# Fitting a Minibinder to a DUF669 Domain

A surface that mixes charged and nonpolar groups poses a double problem: a binder must cover the nonpolar patches without stranding charges away from water or a partner. The site on this target, a DUF669 domain-containing protein from Eubacteriales, presented aromatic rings, basic side chains and a strand with backbone groups available for hydrogen bonding.

Target sequence: MDNYAYLNALENDYQQAETAETGGRLPNGRYTAILNEARIYPPDEKKNYPRFSTSWVVTEGPYKGRFIYLSFNFTSQGFPYYKAFAKAVGVDVPHLAMLPDHLQDFSGKIGQLTLADDRQNPQYQRVFFDRLVGTGQVSDYLKPKAPASDPDFEPLPDEDDIPF

Starting binder, 78 residues: SEEEEAIEEAAEEAAEEAAEEYADVEPNETVMAPIRRGGFDFQAVVERDPETGNLTVTAMYIPDDEDEPLREYKFIYN

Structure prediction before any mutation:
């Protein structure tokens, strides 16, 4: 019981050290990340168009293991960005209706992503795909998920999170 | 208009920057460089033509309002 007195000297450091790691968004900058999962979200009450969403896990650096979400609106304005992305990661399909059968082909792609403030709404952060840099195994970068928690950690991205 | 001309000029500058940074792009590789120029945002798609070896840069202007029409400005570098 009294073996723990040395912990009292560390209590202030303990209370101050934890908070910085658990909150807030990733700093702006370039990240190397592995694509964890690609999904297509149907239209909903807010947005009358489908959205293509990818979740990514940072593979290196002080933010290794953190999630980044990159989405594309399936609209006439968004398709050119989506098509460039799909081509860049090597999962381009000749017909959009084929895409659901190829969603798993996105997993394991390793890319460079850029995070920057939205110019119109700097409280929001935009995510851009830059370049494919490799492939890998997603399981090497995932932590075990907590049981019973909602695995949709990020809701469907708002259109304010459109690339650029 | 003056804004349209400013966007086009910024697109050319963005394309030049992307072409310099990604001159190493390989044939059949696609790079999507995010670039801010002249108060405007672009995603510059860089590809290398496998037949000619030229870089093609498509500066895709990102509008402030997603309801605005898409604008693309294409440049070729020997």
């Amino acid at each position: 019981m009294d073996n723990y007195a040395y912990l009292n000297a560390l209590e202030n450091d303990y209370q101050q050290a934890e908070t910085a790691e658990t909150g807030g968004r990733l700093p702006n900058g370039r990240y190397t990340a592995i694509l964890n999962e690609a999904r297509i979200y149907p239209p909903d009450e807010k947005k009358n168009y489908p959205r293509f969403s990818t979740s990514w896990v940072v593979t290196e650096g002080p933010y290794k293991g953190r999630f980044i979400y990159l989405s594309f609106n399936f609209t006439s304005q968004g398709f050119p960005y989506y098509k460039a992305f799909a081509k860049a990661v090597g999962v381009d399909v000749p017909h959009l209706a084929m895409l659901p059968d190829h969603l798993q082909d996105f997993s394991g792609k390793i890319g460079q992503l850029t995070l920057a403030d939205d110019r119109q709404n700097p409280q929001y952060q935009r995510v851009f795909f830059d370049r494919l840099v490799g492939t890998g195994q997603v399981s090497d970068y995932l932590k075990p998920k907590a049981p019973a928690s909602d695995p949709d950690f990020e809701p469907l991205p708002d259109e304010d999170d459109i690339p650029f | 208009s003056e804004e349209e001309e400013a966007i086009e000029e910024a697109a050319e500058e963005a394309a030049e920057e992307a072409a310099e940074e990604y001159a190493d792009v390989e044939p059949n590789e696609t790079v999507m460089a995010p670039i801010r120029r002249g108060g405007f945002d672009f995603q510059a798609v860089v590809e290398r033509d496998p037949e000619t070896g030229n870089l093609t840069v498509t500066a895709m202007y990102i509008p402030d309002d997603e309801d605005e029409p898409l604008r693309e400005y294409k440049f070729i570098y020997n």

All structures and binding effects described here were computed rather than measured. Each variant was made from, and compared with, the best design so far, called the parent. Residues belong to the binder unless identified as the target's.

## 1. Met32→Gln and Ile62→Glu

This pair was a heavy loss for predicted binding. In the parent, Met32 on the first strand lay against target Ala84, Phe85 and Phe129, while loop residue Ile62 met target Tyr81. The variant could not be placed reliably, but polar groups probably suited these nonpolar contacts poorly.

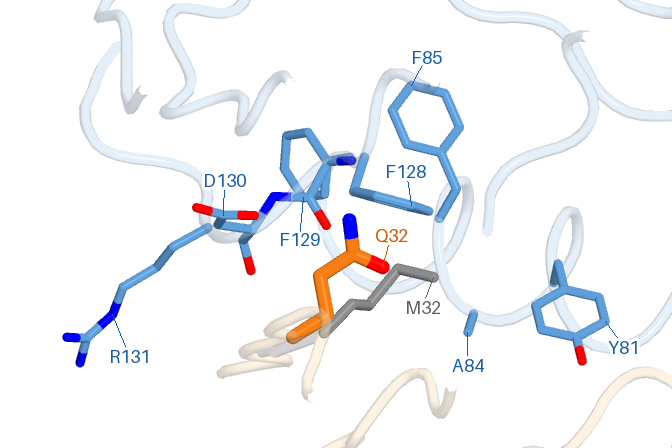
Met32→Gln overlaid on the parent's pose near target Ala84, Phe85 and Phe129, with the old side chain gray, the new orange and target residues blue. These views use one predicted model apiece and draw its polar contacts as dashes; the text counts only contacts that most of the models share.

## 2. Val31→Gln and Glu66→His

Bearing these substitutions, the binder was predicted to bind far less strongly. Val31 on the first strand had rested against target Arg131, whereas loop residue Glu66 only grazed the target. No dependable model of the complex emerged, so the cause remained uncertain.

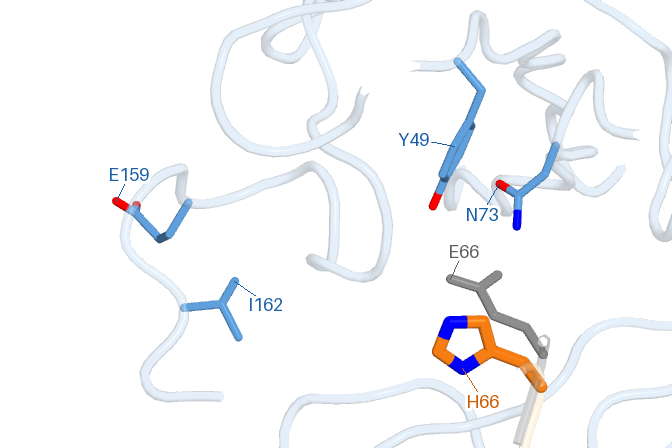
Glu66→His near target Tyr49, Asn73 and Ile162.

## 3. Glu66→Asn and Leu70→Ser

The prediction placed these loop substitutions below the parent. Position 66 remained peripheral, but Leu70 had packed against target Pro80, which serine scarcely reached. Lost nonpolar contact with the proline ring was a plausible cost.

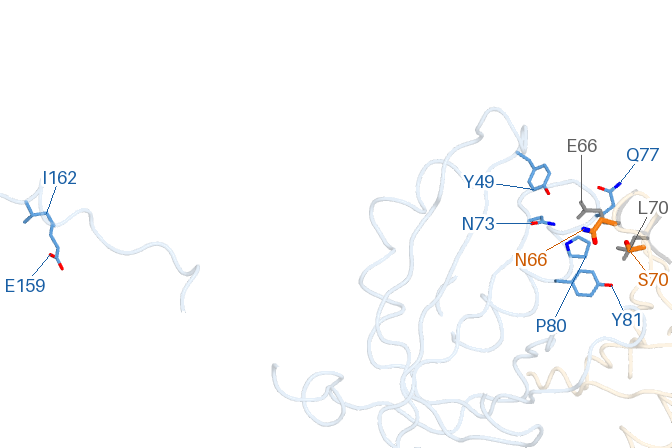
Glu66→Asn and Leu70→Ser near target Asn73, Gln77, Pro80 and Tyr81.

## 4. Leu70→Gln and Glu72→Met

For this pair, the predicted verdict was little change in binding, and the parent was retained. Gln70 gave up leucine's packing against target Pro80, while Met72 on the fourth strand took up contact with that ring. Met32 also gained contact with target Ala88. The gains may have offset the loss.

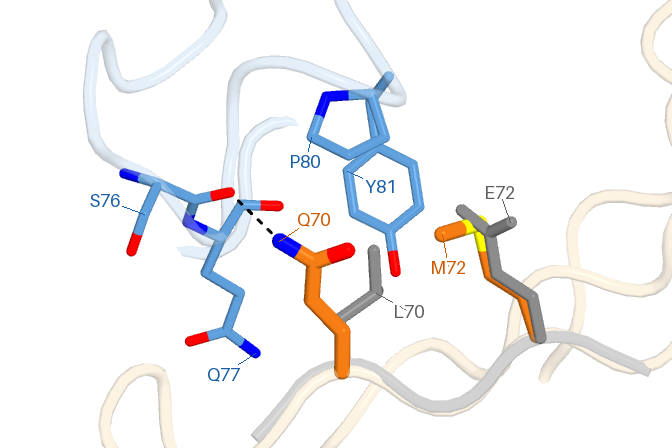
Leu70→Gln and Glu72→Met beside target Ser76, Gln77, Pro80 and Tyr81.

## 5. Pro34→Tyr and Arg71→Lys

This pair was a large win for predicted binding, and the variant became the parent. Pro34 on the first strand had contacted target Thr114, Phe128 and Asp130. Tyrosine kept the first two contacts, reached target Ala116 and hydrogen-bonded through its backbone to target Asp130. Unlike proline, tyrosine has a backbone NH and a broad aromatic face, and both may have helped.

Position 71 on the fourth strand made no lasting target contact before or after, although neither substitution was tested alone. Elsewhere, Glu66 gained a salt bridge to target Lys47, and Asp41 lost one to target Arg119.

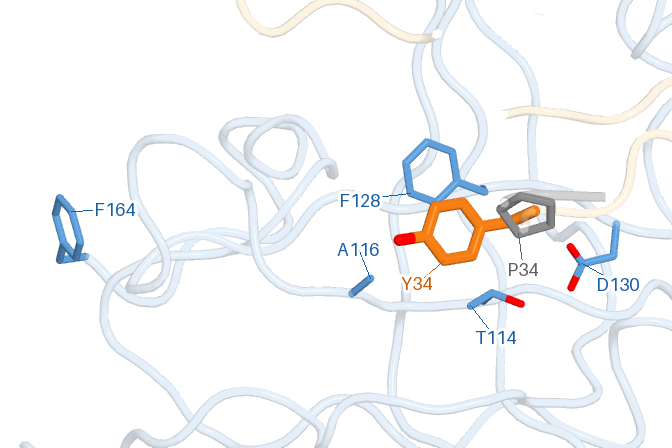
Pro34→Tyr beside target Thr114, Ala116, Phe128 and Asp130.

## 6. Met60→Ser and Glu66→Lys

With these substitutions, the binder was expected to bind much more weakly. Met60 on the third strand had covered target Pro80 and Tyr81; serine reached neither. Lys66 forfeited the salt bridge to target Lys47 and hydrogen bonds to target Tyr49 and Asn73. Gln43 and Tyr61 also lost hydrogen bonds to the target. Both reduced packing and charge reversal could have contributed.

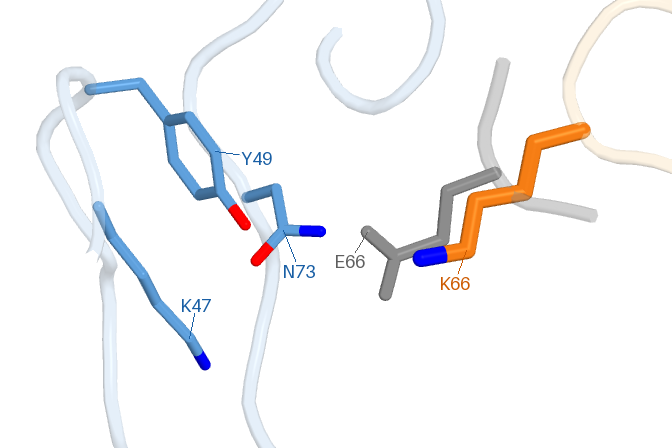
Glu66→Lys near target Lys47, Tyr49 and Asn73.

## 7. Asp24→Tyr and Gly39→Gln

Computation ranked these loop substitutions beneath the parent. Gln39 preserved the backbone hydrogen bond to target Arg119, but Tyr24 could not replace aspartate's salt bridge to target Arg131. That arginine also lost its bridge to Glu29 and its packing with Tyr22, suggesting a wider local disturbance.

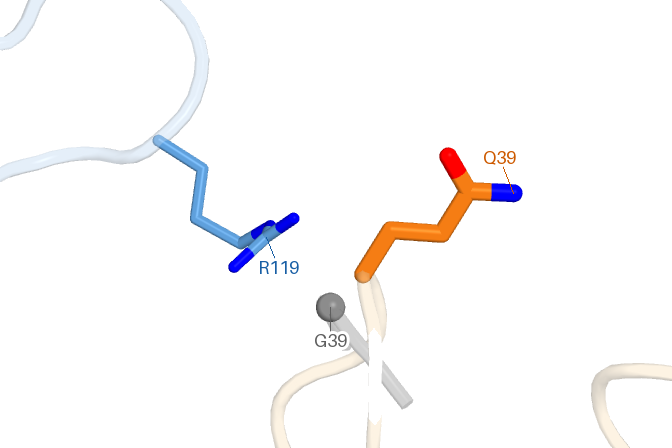
Gly39→Gln beside target Arg119.

## 8. Val31→Trp and Tyr34→His

Here the prediction was reduced binding. Trp31 still lay against target Arg131, but Tyr22 and Asp24 lost their interactions with that residue, perhaps through crowding. His34 retained target Phe128 while losing target Thr114, Ala116 and the hydrogen bond to target Asp130. Either strand substitution could have been responsible.

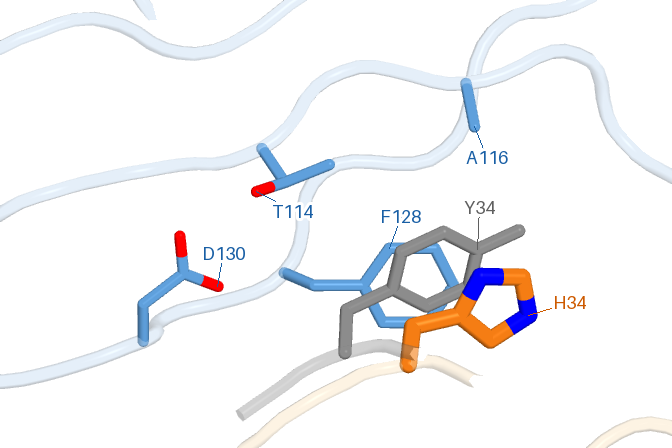
Tyr34→His among target Thr114, Ala116, Phe128 and Asp130.

## 9. Asp24→Arg and Glu66→Asp

These substitutions counted as a loss for modelled binding. Arg24 removed a negative partner of target Arg131 and made no stable contact itself. The shorter Asp66 abandoned target Lys47, Tyr49 and Asn73 for the target's terminal Pro163 and Phe164. The new packing apparently did not repay the lost polar interactions.

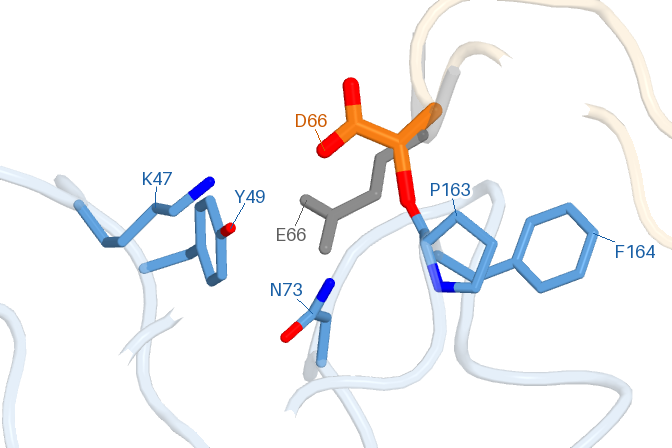
Glu66→Asp with target Lys47, Tyr49, Asn73, Pro163 and Phe164.

## 10. Asp24→Gly and Asp67→Ser

Carrying these loop substitutions, the binder had roughly unchanged predicted affinity, and the parent stayed. Gly24 lost the bridge to target Arg131, Ser67 lost a glancing contact with target Gln77, and Glu66 lost its bridge to target Lys47. A new backbone hydrogen bond from Glu68 to target Gln77 may have compensated. Neither bridge appeared indispensable.

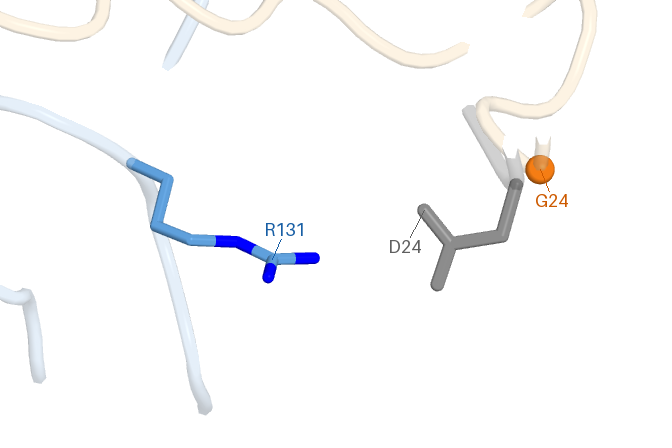
Asp24→Gly beside target Arg131.

## 11. Asp41→His and Leu70→Ile

In predicted binding, this pair fell below the parent. His41 on the second strand maintained contact with target Arg119, while Ile70 kept target Pro80 and exchanged target Gln77 for Tyr81. Arg36 lost its hydrogen bond to the backbone of target Asp117, a possible cost, but the contacts offered no firm explanation.

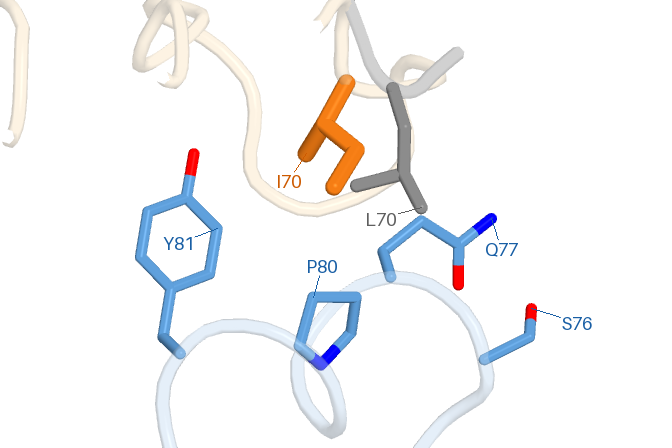
Leu70→Ile near target Gln77, Pro80 and Tyr81.

## 12. Ile35→Phe and Glu72→Ser

The computed verdict on this pair was enhanced binding, and both substitutions were carried forward. Phe35 on the first strand brushed target Arg30, where isoleucine had made no lasting contact, and Ser72 lost a marginal contact with target Pro80. Glu68 gained a backbone hydrogen bond to target Gln77, while Tyr22 and Glu66 lost polar interactions. These changes did not readily explain the improvement.

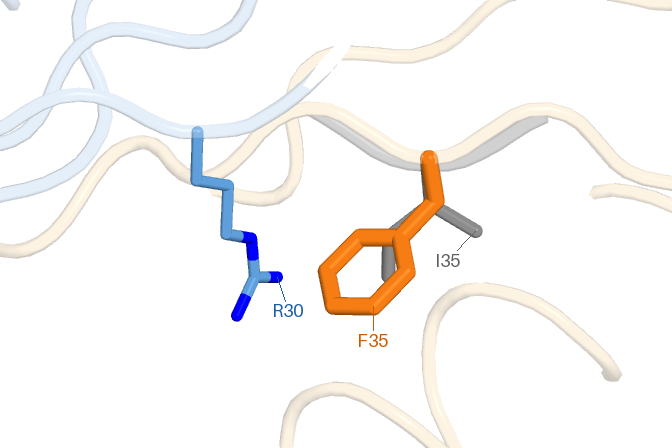
Ile35→Phe near target Arg30.

## 13. Phe35→Gln and Tyr61→Glu

This pair was a setback for predicted binding. Gln35 lost the light contact with target Arg30, and neighboring Tyr34 lost its backbone hydrogen bond to target Asp130. Glu61 on the third strand kept its backbone bond to target Tyr81. Removing the aromatic rings may have altered how the binder's strands were supported.

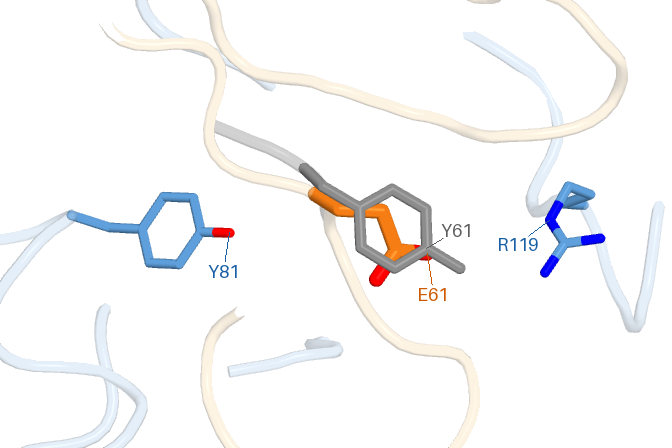
Tyr61→Glu with target Tyr81 and Arg119.

## 14. Asp24→Gly and Glu66→Pro

Bearing this pair, the binder was predicted to bind less strongly. Gly24 again lacked the bridge to target Arg131, and Pro66 lost the backbone hydrogen bond that Glu66 now made to target Gln77. Glu68's bond to that residue gave way to one from Asp67, and Met60 left target Pro80. Since Gly24 had been tolerated earlier, the losses may have been cumulative.

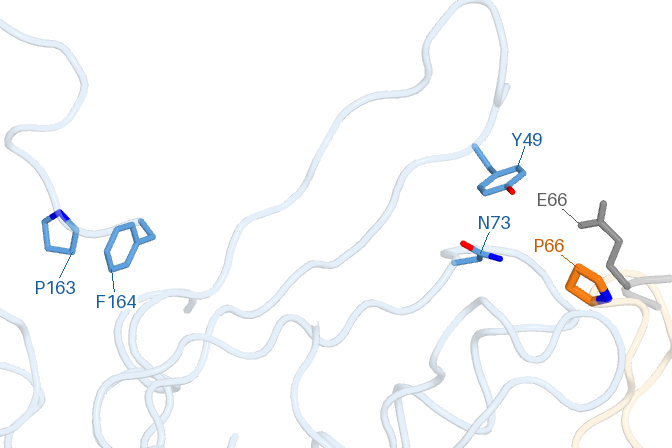
Glu66→Pro near target Tyr49, Asn73, Pro163 and Phe164.

## 15. Pro63→Ser and Glu66→Pro

The prediction put these loop substitutions about level with the parent, which was kept. Ser63 lost only faint contacts with target Tyr81 and Pro163, and Pro66 again lacked the bond to target Gln77. Met32, Gln43 and Leu70 gained packing against target Tyr81, possibly in compensation. Proline at position 66 was thus tolerated in this combination.

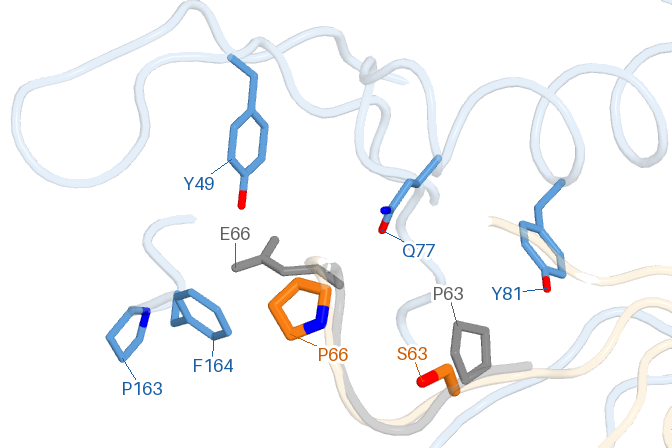
Pro63→Ser and Glu66→Pro near target Gln77, Tyr81 and Pro163.

## 16. Thr30→Met and Met60→Tyr

For these substitutions, the prediction was sharply reduced binding. Loop residue Thr30 had rested against target Lys87 and Ala88, and Met60 against target Pro80 and Tyr81. Larger side chains may have crowded this helical surface, although the variant's position was too uncertain to show it.

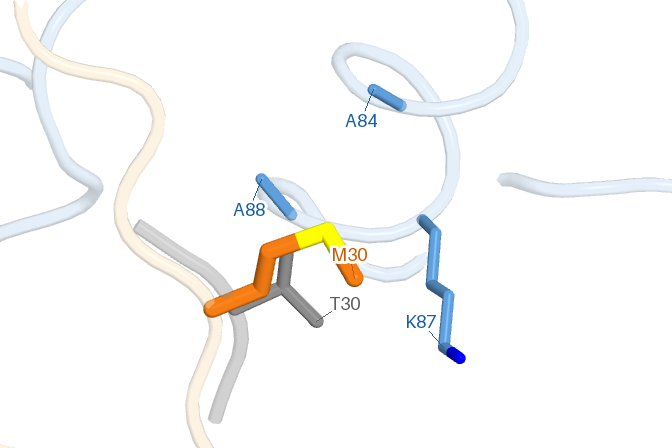
Thr30→Met beside target Ala84, Lys87 and Ala88.

## 17. Asp41→Ser and Gln43→Met

These second-strand substitutions were a severe loss for predicted binding. Asp41 had only skimmed target Arg119, but Gln43 had packed against target Phe128 and hydrogen-bonded to the backbone of target Phe129. Methionine lacks the amide for that bond, a plausible cause that could not be confirmed without a reliable model or separate substitutions.

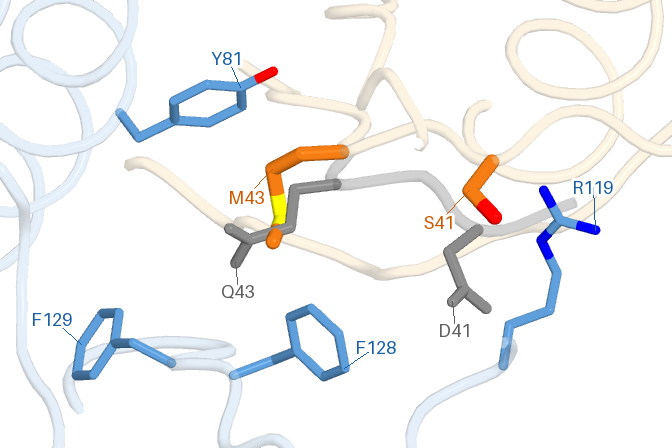
Asp41→Ser and Gln43→Met near target Arg119, Phe128 and Phe129.

## What the target asks of a binder

The best design was variant 12, which carried Pro34→Tyr, Ile35→Phe, Arg71→Lys and Glu72→Ser and was predicted to bind far better than the starting design.

Final sequence: SEEEEAIEEAAEEAAEEAAEEYADVEPNETVMAYFRRGGFDFQAVVERDPETGNLTVTAMYIPDDEDEPLKSYKFIYN

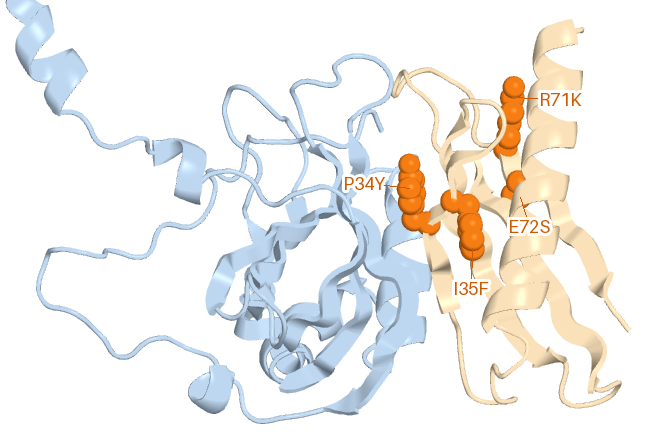
The final complex, with the target pale blue, the binder pale orange and side chains that differ from the start as orange spheres.

The predictions favored a first strand hydrogen-bonded through its backbone to target Asp130, with methionine at position 32 against target Ala84, Phe85 and Phe129, and tyrosine at 34 across target Thr114, Ala116 and Phe128. They also favored retaining an amide at 43 for the backbone of target Phe129, and nonpolar side chains at 60, 62 and 70 for target Pro80 and the site's aromatic rings. Around this core, Glu21 paired with target Arg30, Asp24 and Glu29 with target Arg131, and Glu47 with target Lys87.

The predictions disfavored polar replacements at packing positions without a compensating contact, extra bulk at 30, 31 or 60, and positive charge at 24 or 66, although those two acids could sometimes be given up. Because every variant carried two substitutions, each preference for a single position remains an inference.